# Shaping a nanobody against the flagellar chaperone FliS

The target is FliS, a flagellar secretion chaperone from Chloroflexota. Its site is a mostly helical, hydrophobic surface with charged residues along the edge.

Target sequence: MKLPNPYQQYQATQIQTASTGELVLLLYDGAVRFLSRAQAALAERRLDDASADLVRAQEIVLELVAGLDLERGGALAANLRELYLFIYKTLLEANLRKDGTAIATALRLLEPVRSAWQAVVRGEAEAVQPARGGMVA

Starting nanobody: EVQLVESGGGLVQAGESLRLSCAASGSRFLFILMGWYRQPPGKQREGVAAIAFPGEIEYAESVKGRFAISKANAKNTVYLQMNSLRPEDTAVYYCKVARLRGTYWGQGTQVTVSS

In silico complex, binder last:
Amino acid sequence: MKLPNPYQQYQATQIQTASTGELVLLLYDGAVRFLSRAQAALAERRLDDASADLVRAQEIVLELVAGLDLERGGALAANLRELYLFIYKTLLEANLRKDGTAIATALRLLEPVRSAWQAVVRGEAEAVQPARGGMVA
Amino acid sequence: EVQLVESGGGLVQAGESLRLSCAASGSRFLFILMGWYRQPPGKQREGVAAIAFPGEIEYAESVKGRFAISKANAKNTVYLQMNSLRPEDTAVYYCKVARLRGTYWGQGTQVTVSS
């Protein structure tokens, strides 16, 4: 008799207990997905599909802006806000001109921020490592 | 501020169906997580079903195959279709939505399933 797969049980409950960092990653992954789909749609000259995907990506960027805590986040939050607003404007222009290079620019700008959040979330999952506790004193 | 309005609860017989709805009032927002929780009599609140952006769905094992969660993005509304109801599904059902700014809960709606 095979035991239940514990990874499946763990996955089944993760959505309901997602941390703020995990929510941010879901938004980033969604933005990358919609922007990649928009690029493919433009390459196939499906302009309405590309526009719909770009609008979805713009909504995500606006939620990222709205989620920033400028009072507590200091210069980092201010810099992220400027970056997100630049990405938002870039996507507006991409949609107006059907410009695939502008989409590629937005993707390049999102990647390092996504990687930084992924590292934060990964660090939270590894918080119980013994060596960390022995270094403080 | 986000206000949630739940509806669709009530008293039904075992084997019947109910459909719960939860609408976010006010401005339209992108909700990253939308879901349903329930608190059975004398028990702790437990998760029932959730949709995570961009569309991944999770169910509690006790409701898989009987309940279906869905959403209407244009209305900022999440639904829970509850089929083949059992007396153990009796609970107060709560809607939950999350933005990056915070988590919001509905007031709850009673579902009672008699045998």

Numbering is sequential along each chain, not by an antibody scheme. The site centres on FliS Leu23, Val24, Leu26, Leu27, Ile60 and Leu64, flanked by Glu63 and a loop carrying Ile15. Each step makes substitutions in the parent sequence, the best nanobody so far. All structures and outcomes here are computed predictions, untested by experiment.

## The CDR3 contact and its surroundings

Step 1 changes arginine 99 to glutamate and leucine 100 to isoleucine. Arg99 forms a salt bridge with target Glu63. Leu100 nestles among target Leu23, Val24, Leu27, Leu64 and Gly67, its backbone hydrogen-bonded to Glu63. The variant ranks far lower and has no reliable placement. Charge repulsion and a poorly fitting branched side chain are both plausible causes.

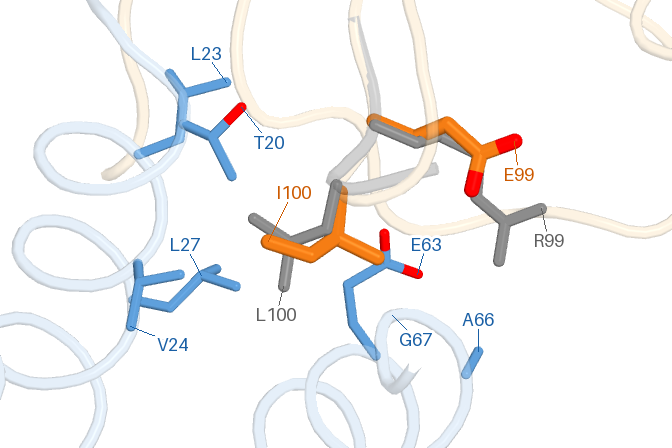
Leucine 100 to isoleucine and arginine 99 to glutamate, overlaid on the parent pose, with old side chains gray, new ones orange and target residues, including Leu23, Leu27 and Glu63, blue. Throughout, dashed lines are the polar contacts of just the one model drawn; the text goes by what most predictions agree on, which may be fewer bonds.

Step 2 changes leucine 33 to glutamine in CDR1 and leucine 100 to glycine. The first leucine rests on target Ile15, the second in the hydrophobic patch. The pair is predicted to destabilize the complex severely. No dependable arrangement emerges, probably because both substitutions remove nonpolar surface.

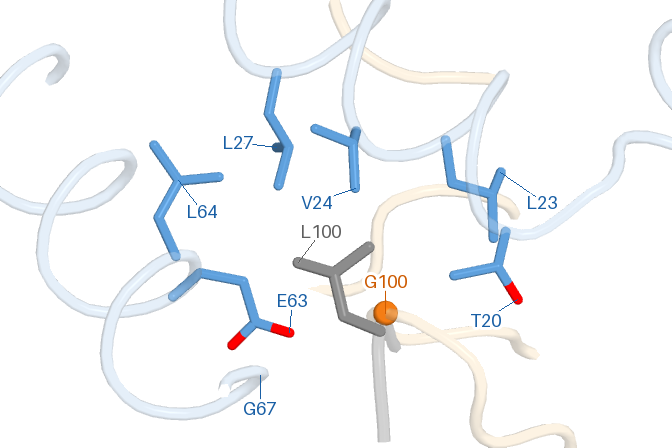
Leucine 100 to glycine, overlaid on the parent pose, near target Leu23, Val24, Leu27 and Leu64.

Step 3, in CDR2, changes alanine 52 to aspartate and glutamate 58 to lysine. Ala52 grazes target Ile15 and Leu26, while Glu58 lies against Ile15. The ranking is essentially unchanged, so the parent sequence stays. Asp52 skims Leu26, Lys58 finds no lasting partner, and binder Arg101 loses its hydrogen bond to the backbone of target Ala66. These peripheral positions seem to tolerate changes in charge.

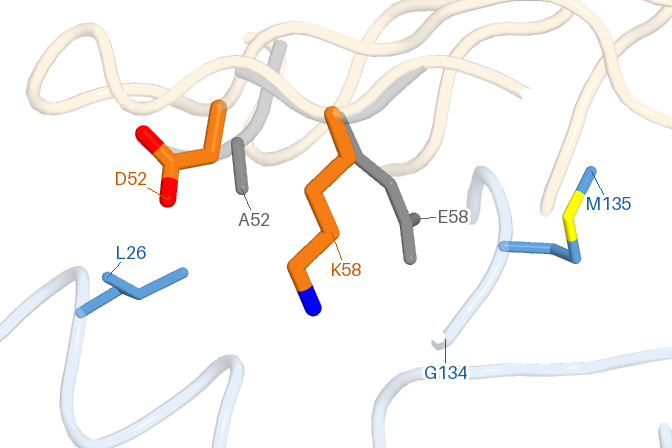
Glutamate 58 to lysine and alanine 52 to aspartate, with the parent overlaid on the new pose, near target Leu26, Gly134 and Met135.

Step 4 combines glutamate 58 to glutamine, leucine 100 to asparagine and arginine 101 to isoleucine. The old residues contact target Ile15, the hydrophobic patch and Ala66, respectively. The modelled interaction gets much weaker, and the geometry becomes uncertain. Burying a polar amide among leucines is likely costly, though the other substitutions may contribute.

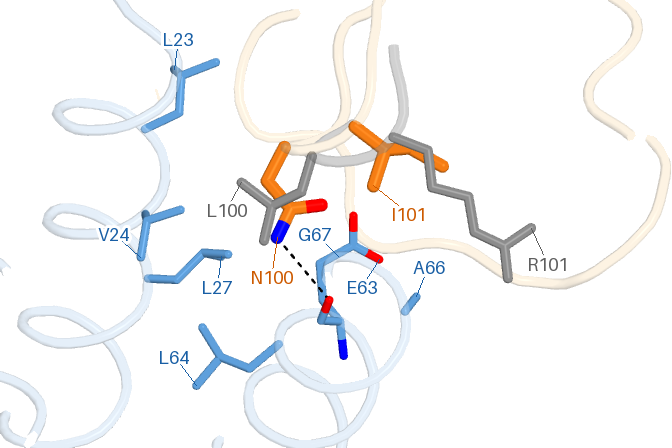
Leucine 100 to asparagine and arginine 101 to isoleucine, with target Leu23, Leu27, Glu63 and Ala66.

Step 5 changes leucine 30 to isoleucine and leucine 100 to phenylalanine. Both leucines touch target Leu27, and Leu30, in CDR1, also meets Ile60 and Glu63. This variant underperforms badly in silico, leaving no trustworthy contacts. Both positions remain hydrophobic, which points to a problem of shape.

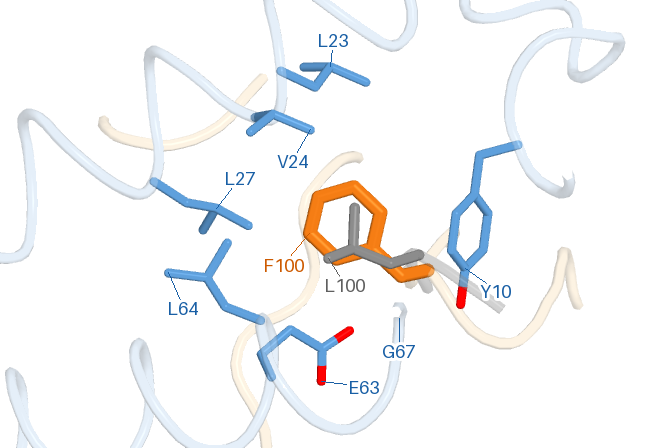
Leucine 100 to phenylalanine, with target Leu23, Val24, Leu27 and Leu64.

Step 6 changes arginine 99 to proline and leucine 100 to tryptophan, at the salt bridge to target Glu63 and the adjoining patch. The design ranks far lower and cannot be placed with confidence. Proline removes the charge and constrains the loop, while tryptophan may be too bulky.

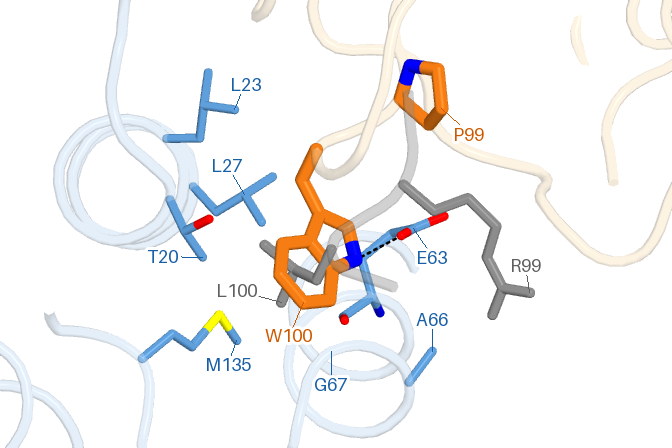
Leucine 100 to tryptophan and arginine 99 to proline, with target Leu23, Leu27, Glu63 and Gly67.

Step 7 pairs glutamate 58 to glutamine, beside target Ile15, with leucine 100 to phenylalanine in the patch. Strong destabilization is predicted, with no settled pose. Every Leu100 replacement shares this result, suggesting a close fit for leucine, although none is made alone. The starting nanobody remains the parent sequence.

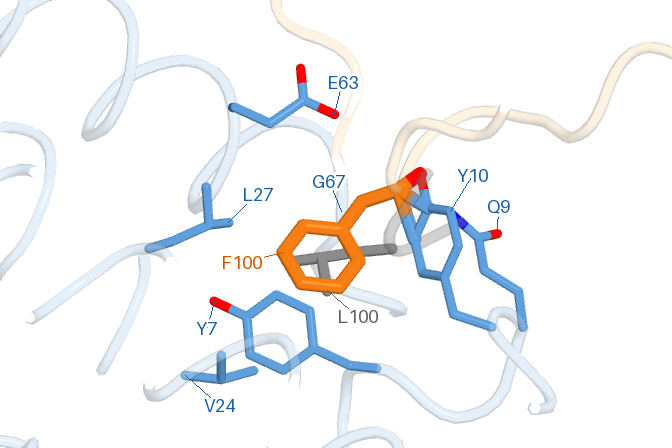
Leucine 100 to phenylalanine, with target Tyr10, Val24, Leu27 and Glu63.

## CDR1, CDR2 and the helical face

Step 8 changes leucine 33 to methionine and proline 54 to leucine. Leu33 contacts target Ile15, and Pro54, in CDR2, only brushes target Arg33. The modelled interaction gets stronger, and this becomes the parent sequence. Met33 keeps Ile15 and reaches target Leu23, Leu54 covers target Gly30 and Phe34, and binder Phe53 gains target Leu26. Broader hydrophobic coverage probably explains the pair's advantage.

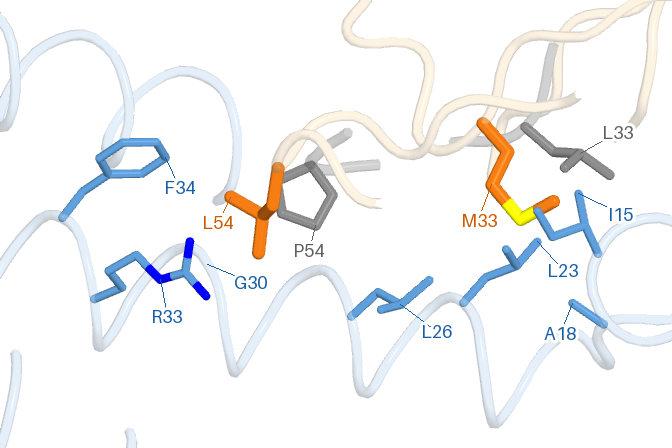
Leucine 33 to methionine and proline 54 to leucine, with target Ile15, Leu23, Gly30 and Phe34.

Step 9 changes leucine 30 to serine and isoleucine 32 to leucine. Here Leu30 touches target Ile60 and Glu63, while Ile32 sits on target Leu23, Leu26 and Leu27. The variant falls far below its parent in rank, with no credible placement. Serine gives up nonpolar bulk, and leucine's different branching may fit the centre of the site poorly.

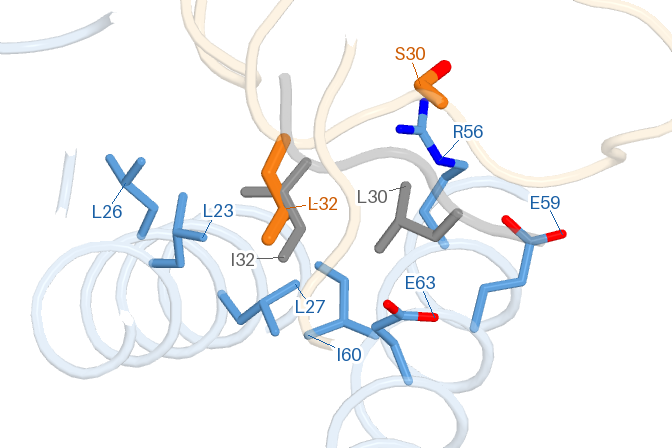
Isoleucine 32 to leucine and leucine 30 to serine, with target Leu23, Leu26, Leu27 and Ile60.

Step 10 changes glutamate 58 to lysine and alanine 98 to aspartate. Glu58 now touches target Ile15 and hydrogen-bonds to its backbone; Ala98, in CDR3, has no consistent partner. The variant outperforms in silico, and both substitutions carry forward. Asp98 meets target Leu23, Lys58 only grazes Ile15, and binder Met33 trades Ile15 for target Leu26. These contacts do not readily explain the gain.

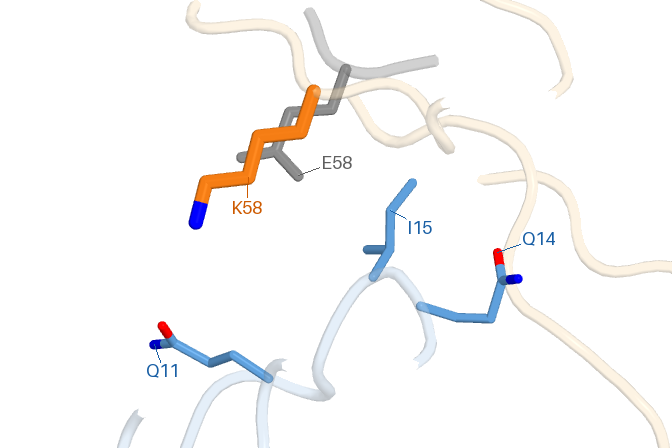
Glutamate 58 to lysine, with target Gln11, Gln14 and Ile15.

Step 11 combines phenylalanine 53 to methionine, lysine 58 to leucine and arginine 99 to isoleucine. Phe53 spans target Leu26, Leu27, Gly30 and Ile60, Lys58 skims Ile15, and Arg99 pairs with Glu63. The modelled interaction weakens sharply, and the pose is unresolved. Losing the broad aromatic contact is a likely cause, perhaps compounded by the missing salt bridge.

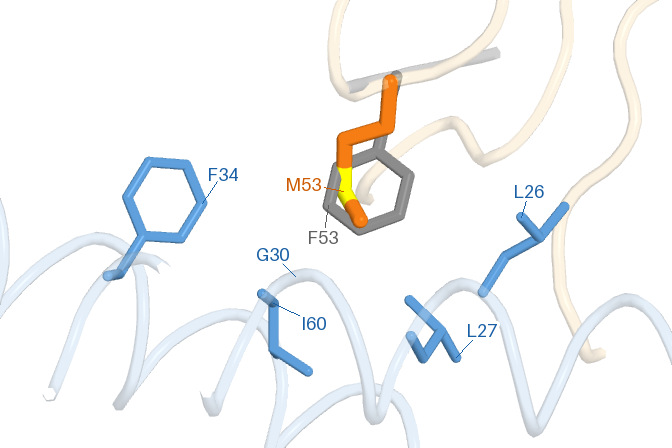
Phenylalanine 53 to methionine, with target Leu26, Leu27, Gly30, Phe34 and Ile60.

## CDR1 beside target Glu63

Step 12 changes leucine 30 to isoleucine and threonine 103 to serine. Leu30 contacts target Leu27, Ile60 and Glu63, whereas Thr103, in CDR3, makes no persistent contact. The variant ranks lower and is set aside. Ile30 retains only Ile60, and Ser103 stays unengaged, so reduced packing at position 30 is the likelier cause.

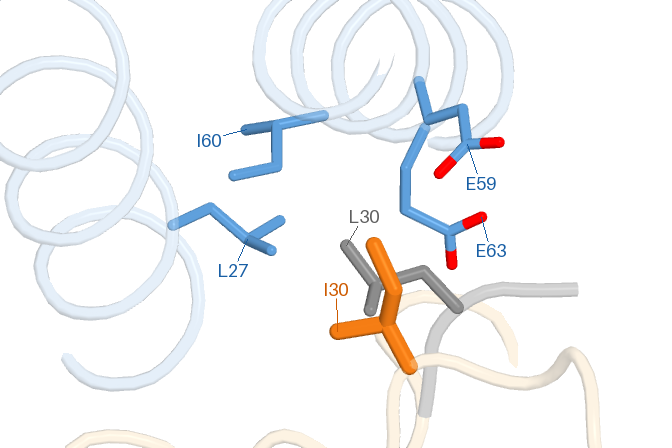
Leucine 30 to isoleucine, with target Leu27, Glu59, Ile60 and Glu63.

Step 13 combines phenylalanine 29 to histidine, arginine 99 to glutamine and threonine 103 to serine. Of the old residues, only Arg99 steadily engages FliS, through Glu63. The set is predicted to stabilize the complex and enters the parent sequence. His29 lies against target Leu62 and Ala66 and hydrogen-bonds to Glu63. Gln99 just brushes target Leu23 and Glu63, and Ser103 has no steady partner. The histidine contacts may more than repay the lost salt bridge.

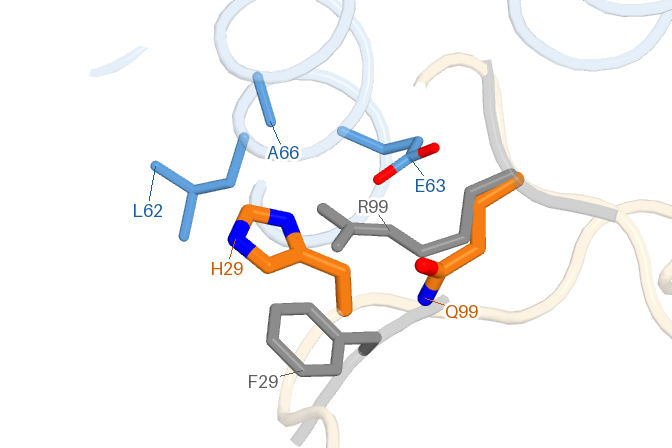
Arginine 99 to glutamine and phenylalanine 29 to histidine, with target Leu62, Glu63 and Ala66.

Step 14 changes leucine 30 to isoleucine, methionine 33 to isoleucine and, in CDR2, glutamate 56 to serine. Leu30 touches target Leu27, Glu59 and Ile60; Met33 rests on target Leu26, which Glu56 grazes. The rank hardly moves, and the parent sequence stands. In a shifted pose, Ile30 meets target Leu27, Ile60 and Glu63, its backbone hydrogen-bonding to the last. Ile33 covers target Leu23 and Leu26, while Ser56 is unengaged. Binder Arg45 and Leu100 gain target Ile15 and Tyr7, respectively, but His29 loses target Leu62, and Leu100 loses its contact and hydrogen bond with Glu63. Gains and losses appear to cancel.

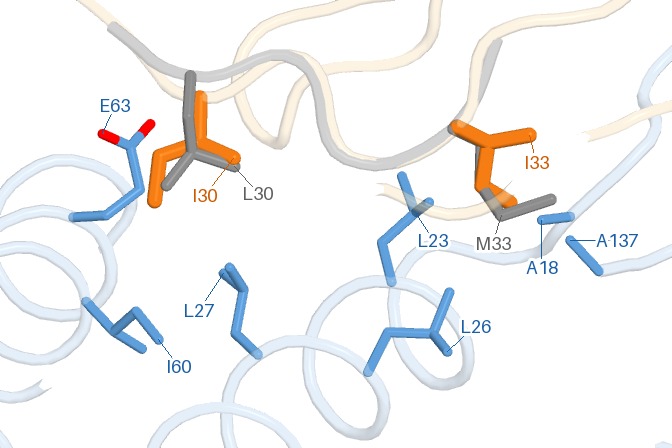
Leucine 30 to isoleucine and methionine 33 to isoleucine, with the parent overlaid on the new pose, near target Leu23, Leu26, Leu27 and Glu63.

Step 15 changes only leucine 30 to isoleucine and methionine 33 to isoleucine, from the same parent contacts. It performs about as well in silico and is not adopted. Both isoleucines repeat their step 14 contacts, and binder His29 and Leu100 suffer the same losses, so position 56 seems to matter little. Compared with step 12, Ile30 packs more fully, suggesting that its fit depends on its neighbours.

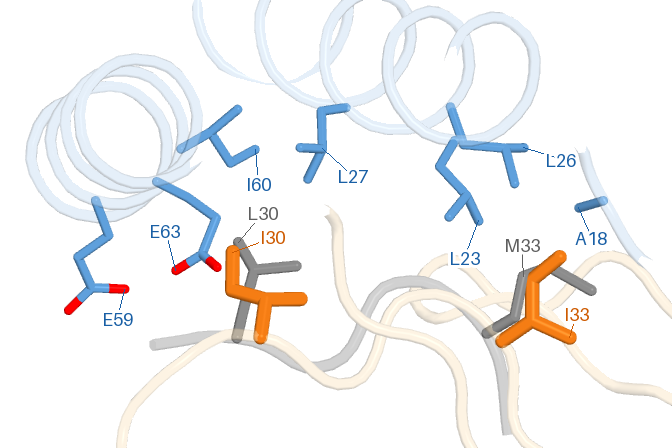
Leucine 30 to isoleucine and methionine 33 to isoleucine, with target Leu23, Leu26, Leu27, Ile60 and Glu63.

## The whole interface

The best design comes from step 13 and carries His29, Met33, Leu54, Lys58, Asp98, Gln99 and Ser103. It ranks far higher than the start, with a confidently predicted interface.

Final nanobody: EVQLVESGGGLVQAGESLRLSCAASGSRHLFIMMGWYRQPPGKQREGVAAIAFLGEIKYAESVKGRFAISKANAKNTVYLQMNSLRPEDTAVYYCKVDQLRGSYWGQGTQVTVSS

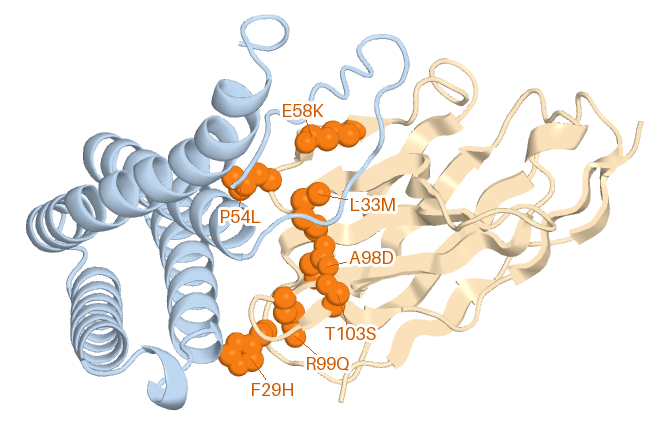
The final complex, with FliS pale blue, the nanobody pale orange and side chains that differ from the start as orange spheres.

The predictions favor a closely fitted hydrophobic core over target Leu23, Leu26, Leu27 and Ile60: leucine at binder positions 30 and 100, isoleucine at 32 and an aromatic ring at 53. Nonpolar side chains at 33 and 54 extend that coverage, the latter toward target Phe34. At target Glu63, they favor hydrogen bonds from binder His29 and the Leu100 backbone, with which a salt bridge appears dispensable. Binder positions 52, 56 and 58 look more permissive.

Because substitutions come in groups, these assignments are inferences. The predictions argue most consistently against making position 100 smaller, polar, aromatic or differently branched. More tentatively, they disfavor a small polar residue at 30, altered shape at 32 or 53, and a negative charge facing target Glu63.